# Mutating an antibody against a ribosome hibernation factor

The target is ribosome hibernation promoting factor from Myxococcota, possibly a single domain of it. The starting design is an antibody Fv that the model cannot place on the target with confidence. Structures and binding effects here are predictions, not experimental findings.

Target sequence: MEIQHTAKDFELTDAIRGYAEEKFGKACSQLDGFSGIRLHLTYEQIGHSNHGDNQGCTAILFVPNSEPLKAEEATSDLYATIDAAAKDIERQVRRYREKHIERQQRGG

Starting design: VH: EVQLVESGGGLVQPGGSLRLSCAASGFTSNRNRMHWVRQAPGKGLEWVASIYLSNGNTYYADSVKGRFTISADTSKNTAYLQMNSLRAEDTAVYYCAREGDVKDDALKTYWGQGTLVTVSS VL: DIQMTQSPSSLSASVGDRVTITCRASQSIGWNLAWYQQKPGKAPKLLIYSADYLLSGVPSRFSGSRSGTDFTLTISSLQPEDFATYYCQQVYNSRYWTFGQGTKVEIK

Computed backbone of the complex, before any changes:
């Protein structure tokens, strides 16, 4: 799965990038073997303050034969935000995967 | 129902000034970037300037640095391009374009209809 | 700065022909590329984003593809309404956009 990272008006560290790739890789593991799977991650600091839920992450996951799967989360800590977004994506991947299995079982 | 409407174009003499406006509707947040893009008659699309609406950070093409200023009044859902020291080569249709809201349409771009600026003696 | 080199600058083709337009990015941009159609006197119209994702309402004869830093727009069977100028656009950098020079498609 190819993952693209975009950080709005700040630099993304290698540590955050690696953490996100690990968490989203696991979240999307039910799609292993599918072709055309891509994930676009956008990170932002919301507003000018460093307090409140100002660390945002938006995930857009492109999957075959469906609209992209989308998650948006914001917390006070970017690592926690990545965790939350990955869990949301994992839940949506399970639902997408269930629909794919149903289509194959009905295939004839 | 996202909509962008440009206004303020017209005829101006070299060395003059003009202010363009871009009125936006249908956006639910300011977590997106607004851009000005111009197109000289018979020419391609040229990016001019951008502003990230939530923090006000601006960027400019080299061809307009020092002469043009992009700004926004988020309370009016309006962005502006102040164009000073205009030159004949600034003659173009000026489009405003805006990224979709991060949650819904972050990878999409919305465009206005354009407003014509003619710089001529 | 990221430069986009688009080719050809113009082409003539007949209704029903397969048309191919290419863009090359000066550096890796992943899938952060859009294709536009522009007719005289009109604003650019988004056809494809994320290199190969067709916008709803755009005819299926349009398709996009990526190989490394090379991107292709294909019209599988040219129609009279496809007479227009086409542009690629990089959206990888969060601060600025870069457009290809444009390709004018003329119907024979």
């Amino acid at each position: 799965m190819e993952i693209q990272h975009t950080a709005k008006d700040f630099e993304l560290t290698d540590a955050i990038r690696g953490y996100a790739e690990e968490k989203f890789g696991k979240a999307c593991s039910q799609l292993d073997g599918f072709s055309g799977i891509r994930l676009h991650l956008t990170y932002e600091q919301i507003g000018h303050s460093n307090h409140g839920d100002n660390q945002g992450c938006t995930a857009i996951l492109f999957v075959p034969n469906s609209e992209p799967l989308k998650a948006e989360e914001a917390t006070s800590d970017l690592y926690a935000t990545i965790d939350a977004a990955a869990k949301d994506i994992e839940r949506q991947v399970r639902r997408y995967r269930e629909k794919h299995i149903e289509r194959q079982q009905r295939g004839g | 129902e996202v909509q962008l409407v440009e206004s303020g174009g017209g005829l101006v003499q070299p060395g003059g000034s003009l202010r363009l406006s871009c009125a936006a509707s249908g956006f639910t947040s300011n977590r997106n970037r607004m851009h000005w893009v111009r197109q000289a008659p018979g020419k391609g699309l040229e990016w001019v300037a951008s502003i990230y609406l939530s923090n006000g950070n601006t960027y400019y093409a080299d061809s307009v640095k020092g002469r043009f200023t992009i700004s926004a009044d988020t309370s009016k859902n309006t962005a502006y391009l102040q164009m000073n020291s205009l030159r004949a080569e600034d003659t173009a249709v000026y489009y405003c374009a805006r990224e979709g809201d991060v949650k819904d349409d972050a990878l999409k771009t919305y465009w206005g209809q354009g407003t014509l600026v003619t710089v001529s003696s | 700065d990221i430069q986009m080199t688009q080719s050809p600058s113009s082409l003539s083709a007949s209704v029903g022909d397969r048309v191919t337009i290419t863009c090359r990015a000066s550096q890796s941009i992943g899938w952060n590329l859009a294709w536009y159609q522009q007719k005289p006197g009109k604003a650019p119209k988004l056809l494809i984003y994320s290199a190969d994702y067709l916008l709803s309402g755009v005819p299926s004869r349009f398709s996009g593809s990526r190989s490394g830093t090379d991107f292709t727009l294909t019209i599988s069977s040219l129609q009279p309404e496809d007479f227009a100028t086409y542009y690629c656009q990089q959206v990888y950098n969060s601060r600025y956009w870069t457009f290809g020079q444009g390709t004018k498609v003329e119907i024979k």

Numbering is sequential along each chain. Each design is built from, and compared with, the best so far, called the reference.

## 1. Light-chain 95

Mutating light-chain arginine 95 to proline would probably compromise binding. Proline removes a charge and constrains CDR-L3, but neither design docks reliably, so contacts cannot explain the result.

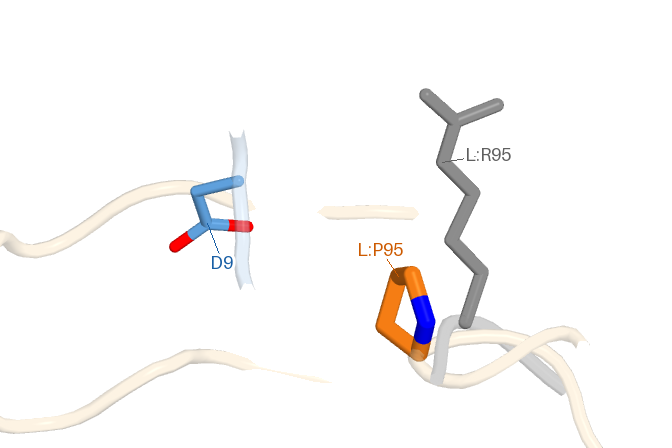
Light-chain arginine 95 to proline near target Asp9, with the old side chain gray, the new one orange and target residues blue. Throughout, dashed lines are the polar contacts of just the one model drawn; a bond that most other predictions lack is treated as absent in the text.

## 2. Heavy-chain 52 and 107

Heavy-chain tyrosine 52 to leucine, together with leucine 107 to tyrosine, has an unfavorable predicted effect. The placement stays uncertain, and the effects of these CDR-H2 and CDR-H3 mutations cannot be separated.

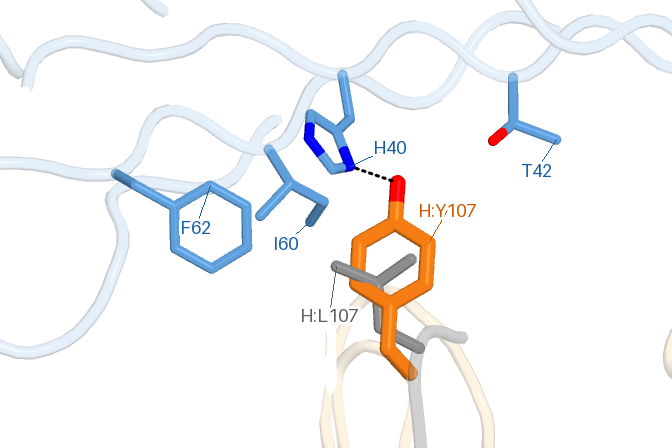
Heavy-chain leucine 107 to tyrosine, with target His40, Thr42, Ile60 and Phe62.

## 3. Heavy-chain 59

With heavy-chain tyrosine 59 to lysine, predicted affinity is lower. A flexible cation replaces an aromatic ring in CDR-H2, but there is still no dependable interface to interpret.

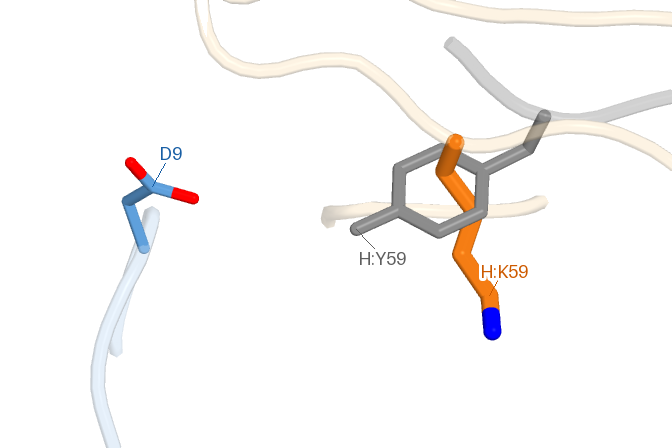
Heavy-chain tyrosine 59 to lysine, with target Asp9.

## 4. Light-chain 32

Light-chain asparagine 32 to aspartate gives a stronger predicted binder, which becomes the reference. A credible complex now appears, with this CDR-L1 residue hydrogen bonding to Gln4 and His40 on the target's strands. Aspartate is about the size of asparagine but a stronger hydrogen-bond acceptor, which probably suits these partners.

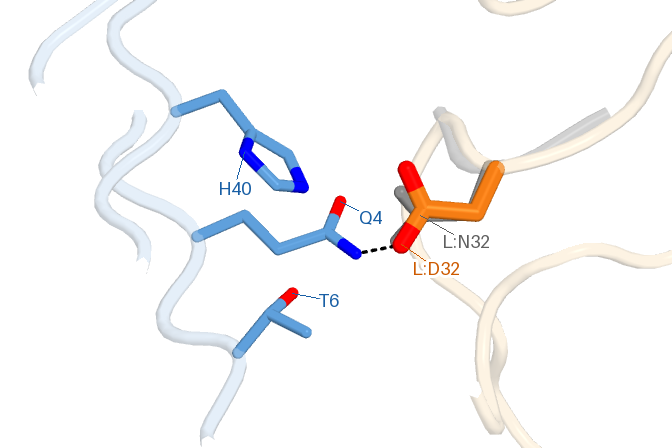
Light-chain asparagine 32 to aspartate, with target Gln4, Thr6 and His40.

## 5. Heavy-chain 55

Changing heavy-chain asparagine 55 to alanine would probably weaken binding greatly. In the reference, this CDR-H2 amide hydrogen bonds to Asp9 in a target loop. Alanine cannot, and the docking becomes unreliable, suggesting that the bond helps anchor the antibody.

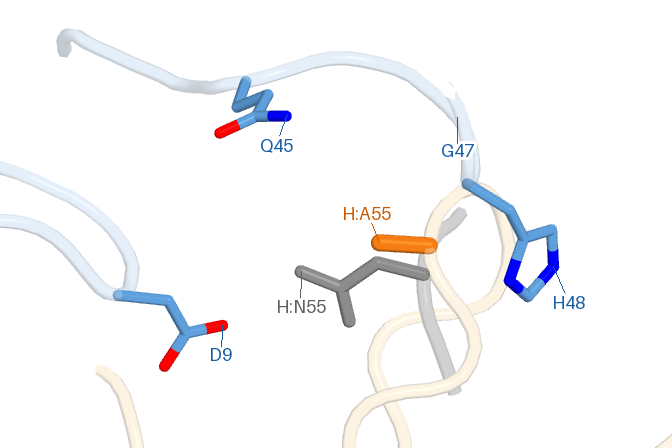
Heavy-chain asparagine 55 to alanine, with target Asp9, Gln45, Gly47 and His48.

## 6. Heavy-chain 107 and light-chain 50

The predicted effect of heavy-chain leucine 107 to tryptophan plus light-chain serine 50 to aspartate is strongly unfavorable. Heavy-chain Leu107 rests against target His40, Ile60 and Phe62, while light-chain Ser50, in CDR-L2, hydrogen bonds to target Arg38 and lies against Phe62. No convincing placement survives. Tryptophan may be too bulky, or aspartate too polar beside the phenyl ring.

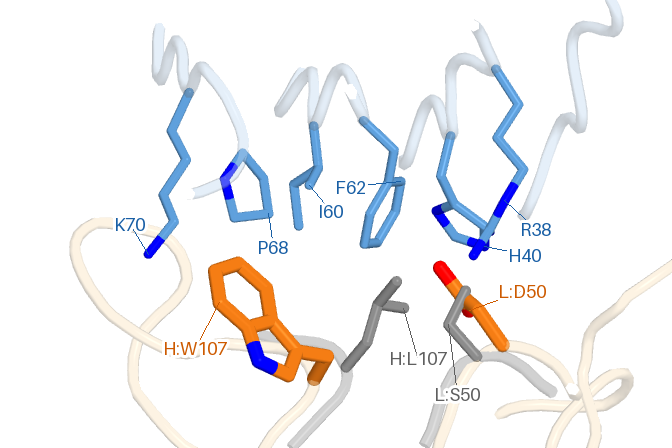
Heavy-chain leucine 107 to tryptophan and light-chain serine 50 to aspartate, laid onto the earlier pose beside target Arg38, His40, Ile60 and Phe62.

## 7. Heavy-chain 107

For heavy-chain leucine 107 to glutamate, computed affinity is much lower. The model no longer settles on a binding mode. Leucine covers a largely nonpolar patch formed by target His40, Ile60 and Phe62, where burying a carboxylate is probably costly.

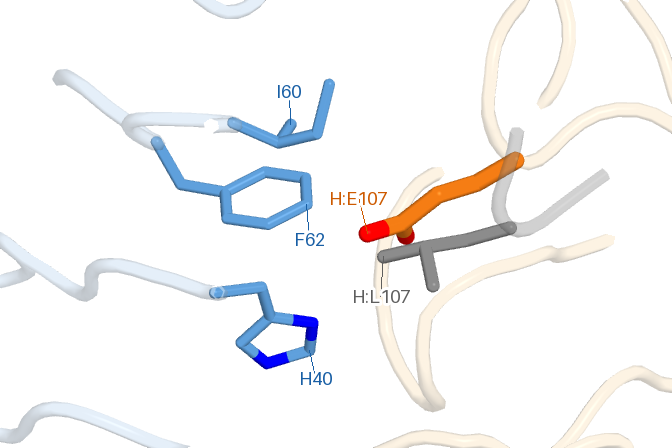
Heavy-chain leucine 107 to glutamate, with target His40, Ile60 and Phe62.

## 8. Light-chain 29 and 30

Light-chain isoleucine 29 to phenylalanine with glycine 30 to proline makes a weaker predicted binder. Both original residues only graze target Gln4, yet the docking turns uncertain. Added bulk or a stiffer backbone might distort CDR-L1, which also carries light-chain Asp32.

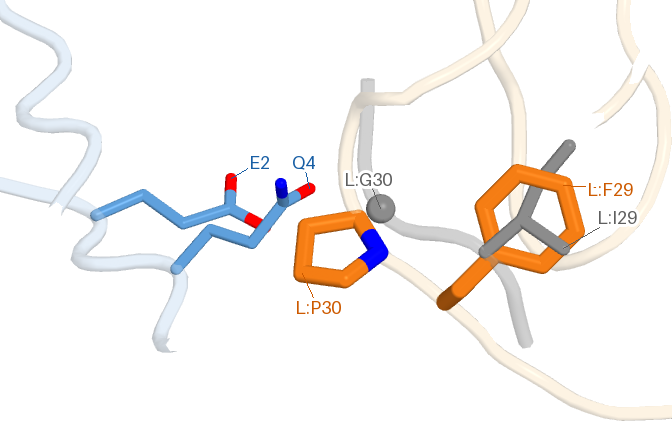
Light-chain isoleucine 29 to phenylalanine and glycine 30 to proline, with target Glu2 and Gln4.

## 9. Light-chain 52 and 92

Mutating light-chain aspartate 52 to histidine and tyrosine 92 to lysine would probably compromise binding severely. The CDR-L2 aspartate forms a salt bridge with target Arg38, and the CDR-L3 tyrosine brushes target Gln4 and Thr6. The mutant has no reliable placement. Losing the charge pair is a plausible cause, though neither mutation is tested alone.

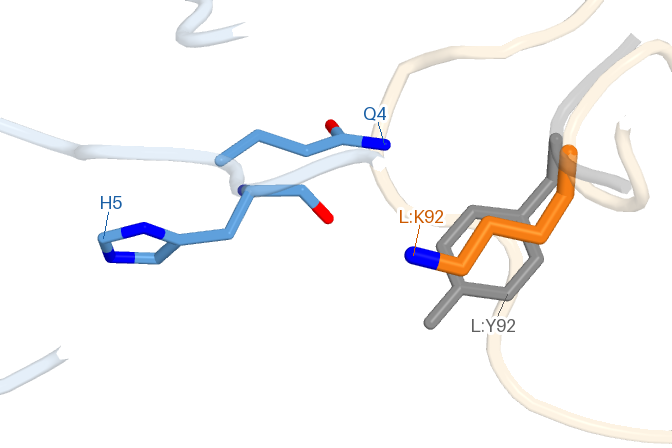
Light-chain tyrosine 92 to lysine, with target Gln4 and His5.

## 10. Heavy-chain 33

Heavy-chain arginine 33 to tyrosine has a favorable predicted effect, and this design becomes the reference. The CDR-H1 arginine forms a salt bridge with target Asp9. Tyrosine instead lies against Asp9 and hydrogen bonds to both its side chain and its backbone, a closer fit that probably outweighs the charge pair.

Nearby, heavy-chain Asn32 gains a hydrogen bond to target Lys8, and heavy-chain Tyr52 trades its bond to target Glu44 for packing against Asp9. Heavy-chain Arg31 loses its packing with target Glu72.

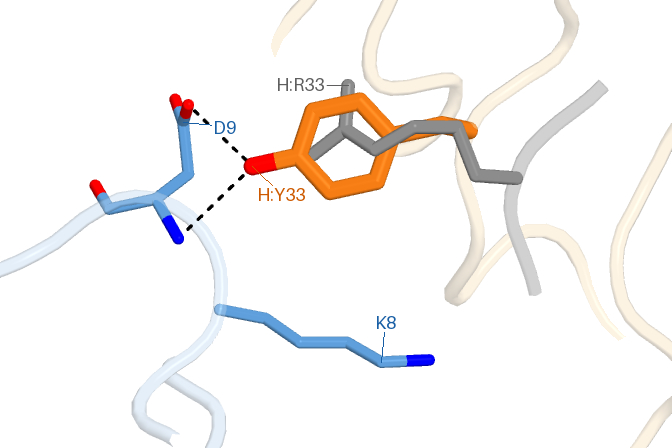
Heavy-chain arginine 33 to tyrosine, with target Lys8 and Asp9.

## 11. Heavy-chain 106

With heavy-chain alanine 106 to valine, predicted affinity falls. This CDR-H3 alanine just reaches target Ile60, whereas valine skims target Lys8, Thr42 and Thr58 without packing firmly. The contacts that heavy-chain Asn32 and Tyr52 gained in design 10 disappear, although others form. In this setting, the larger side chain may shift the interface without finding a snug fit.

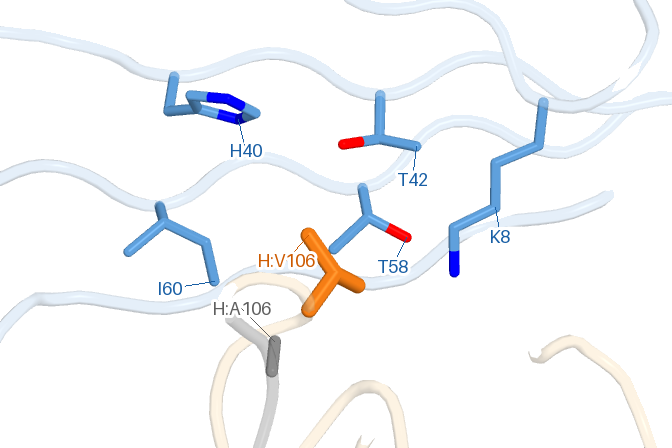
Heavy-chain alanine 106 to valine, with target Lys8, Thr42, Thr58 and Ile60.

## 12. Heavy-chain 33 and light-chain 49

Combining heavy-chain tyrosine 33 to serine with light-chain tyrosine 49 to lysine yields a much weaker predicted binder. Serine keeps none of the tyrosine's contacts with target Asp9, and the framework lysine loses a faint contact with target Phe62. Heavy-chain Tyr52 and Asn55 also let go of Asp9. A weakened grip on that loop is a likely explanation, but either mutation could contribute.

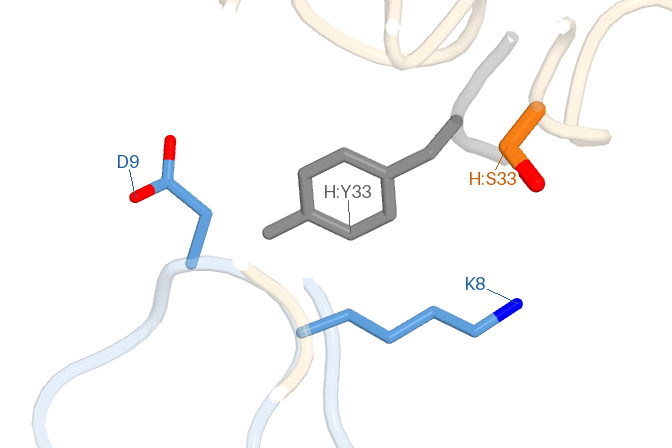
Heavy-chain tyrosine 33 to serine, with target Lys8 and Asp9.

## 13. Heavy-chain 57 and 106

Pairing heavy-chain asparagine 57 to arginine with alanine 106 to valine would probably reduce binding sharply. In CDR-H2, a hydrogen bond to target Asp9 becomes a salt bridge with packing, while the valine settles against target Thr58. These look like gains, but heavy-chain Tyr33 loses its hydrogen bonds to Asp9, which may matter more.

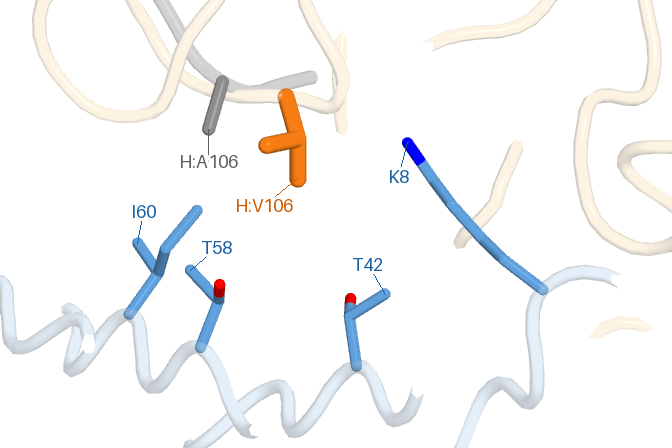
Heavy-chain alanine 106 to valine, with target Lys8, Thr42, Thr58 and Ile60.

## 14. Heavy-chain 103 and light-chain 49

Heavy-chain lysine 103 to threonine alongside light-chain tyrosine 49 to leucine is predicted to be highly unfavorable. The CDR-H3 lysine only brushes target Lys70 and Glu72, as the tyrosine does target Phe62. Such light contacts do not explain why the model can no longer place the antibody.

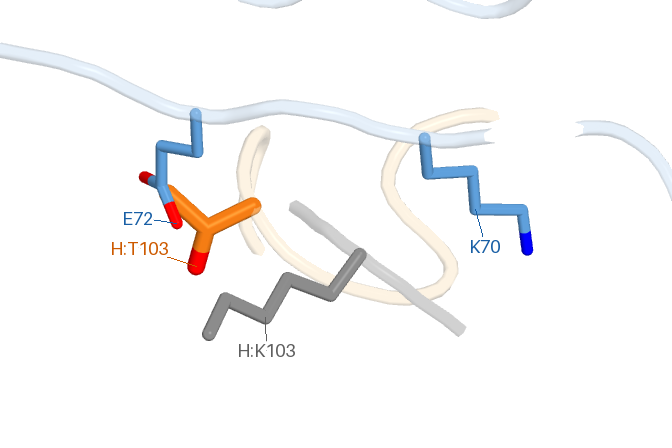
Heavy-chain lysine 103 to threonine, laid onto the earlier pose beside target Lys70 and Glu72.

## 15. Heavy-chain 57

For heavy-chain asparagine 57 to arginine alone, computed affinity is far lower, so this mutation could account for design 13. Arginine again forms a salt bridge with target Asp9, and heavy-chain Tyr33 again loses its bond to that side chain. The long arginine probably disrupts a network that the compact asparagine fits into.

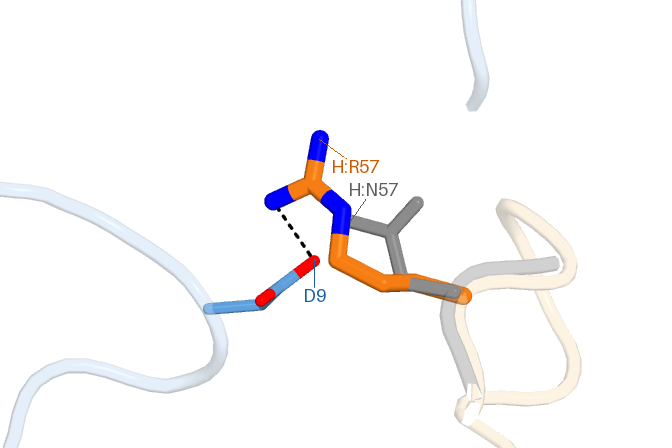
Heavy-chain asparagine 57 to arginine, with target Asp9.

## 16. Heavy-chain 29 and 106

Heavy-chain serine 29 to phenylalanine with alanine 106 to valine produces a stronger predicted binder, the new reference. Valine now packs against both Thr58 and Ile60 of the target. Heavy-chain Tyr33 gains contact with target Lys8, and new hydrogen bonds join heavy-chain Ser54 to the target Gln45 backbone and light-chain Asp32 to target Thr6.

Neither residue at position 29 touches the target steadily. Yet valine alone lowered predicted affinity, so phenylalanine seems to help indirectly, perhaps by bracing CDR-H1. It is never tested without valine.

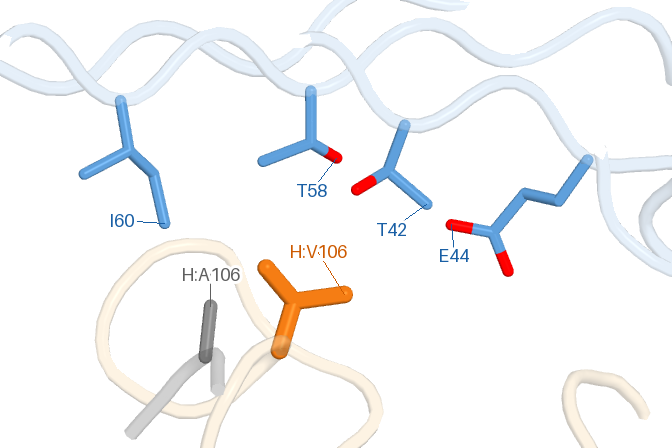
Heavy-chain alanine 106 to valine, with target Thr42, Glu44, Thr58 and Ile60.

## 17. Heavy-chain 52

Changing heavy-chain tyrosine 52 to valine would probably impair binding greatly. Tyrosine lies against target Lys8 and Asp9 and hydrogen bonds to the Gln45 backbone, while valine scarcely reaches Asp9. Heavy-chain Tyr33, Ser54 and Tyr59 lose contacts too, suggesting that the ring supports its neighbors. A new salt bridge from heavy-chain Asp105 to target Lys70 does not compensate.

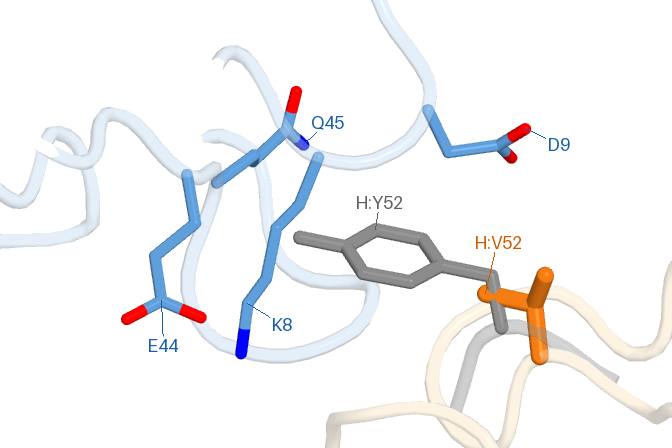
Heavy-chain tyrosine 52 to valine, with target Lys8, Asp9, Glu44 and Gln45.

## 18. Light-chain 95

Light-chain arginine 95 to tyrosine has essentially no predicted effect, and the reference stands. Packing and a salt bridge with target Asp9 give way to a glancing contact, and light-chain Ser94 swaps its hydrogen bond to target Lys8 for packing. This salt bridge appears dispensable, perhaps because the heavy chain already surrounds Asp9.

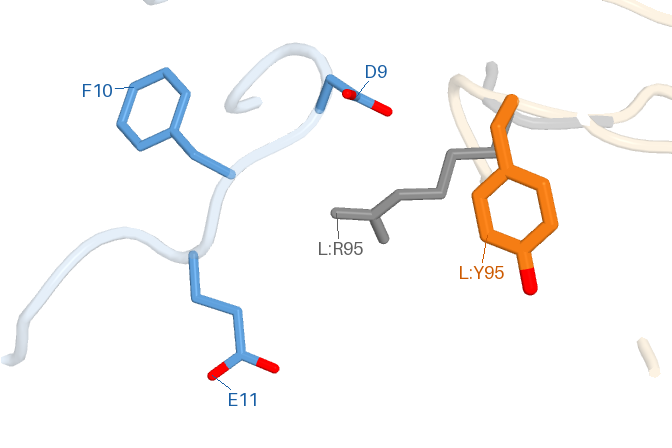
Light-chain arginine 95 to tyrosine, with target Asp9, Phe10 and Glu11.

## What this target wants

Design 16 is the best overall, with a confidently modelled interface and far better predicted binding than the start. It carries light-chain Asp32 and heavy-chain Phe29, Tyr33 and Val106.

Final design: VH: EVQLVESGGGLVQPGGSLRLSCAASGFTFNRNYMHWVRQAPGKGLEWVASIYLSNGNTYYADSVKGRFTISADTSKNTAYLQMNSLRAEDTAVYYCAREGDVKDDVLKTYWGQGTLVTVSS VL: DIQMTQSPSSLSASVGDRVTITCRASQSIGWDLAWYQQKPGKAPKLLIYSADYLLSGVPSRFSGSRSGTDFTLTISSLQPEDFATYYCQQVYNSRYWTFGQGTKVEIK

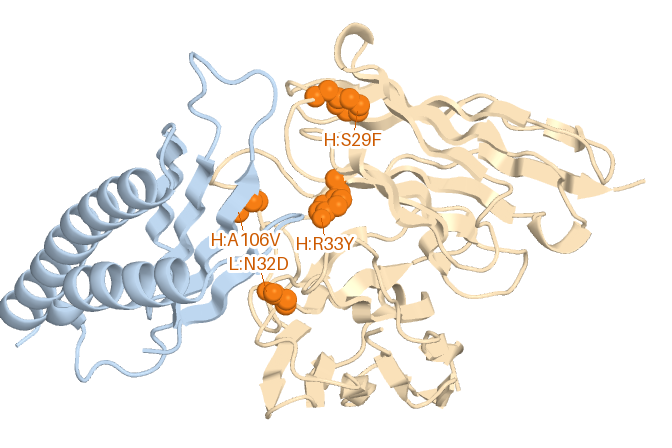
The final complex, with the target pale blue, the binder pale orange and side chains that differ from the start as orange spheres.

At the target's Lys8–Asp9 loop, the predictions favor aromatic packing and neutral hydrogen-bond donors, supplied by heavy-chain Tyr33, Tyr52, Asn55, Asn57 and Tyr59. On the strands, they favor moderate-sized aliphatic residues: heavy-chain Leu107 against target His40, Ile60 and Phe62, and Val106 against target Thr58 and Ile60, the latter only in company with heavy-chain Phe29.

They also favor a carboxylate at light-chain 32, facing target Gln4, Thr6 and His40. Light-chain Ser50 and Asp52 engage target Arg38 and look worth keeping, though both were changed only in double mutants.

The predictions argue against putting charge on the nonpolar patch, shrinking heavy-chain Tyr52 or Asn55, and placing arginine at heavy-chain 33 or 57 just because target Asp9 is negative.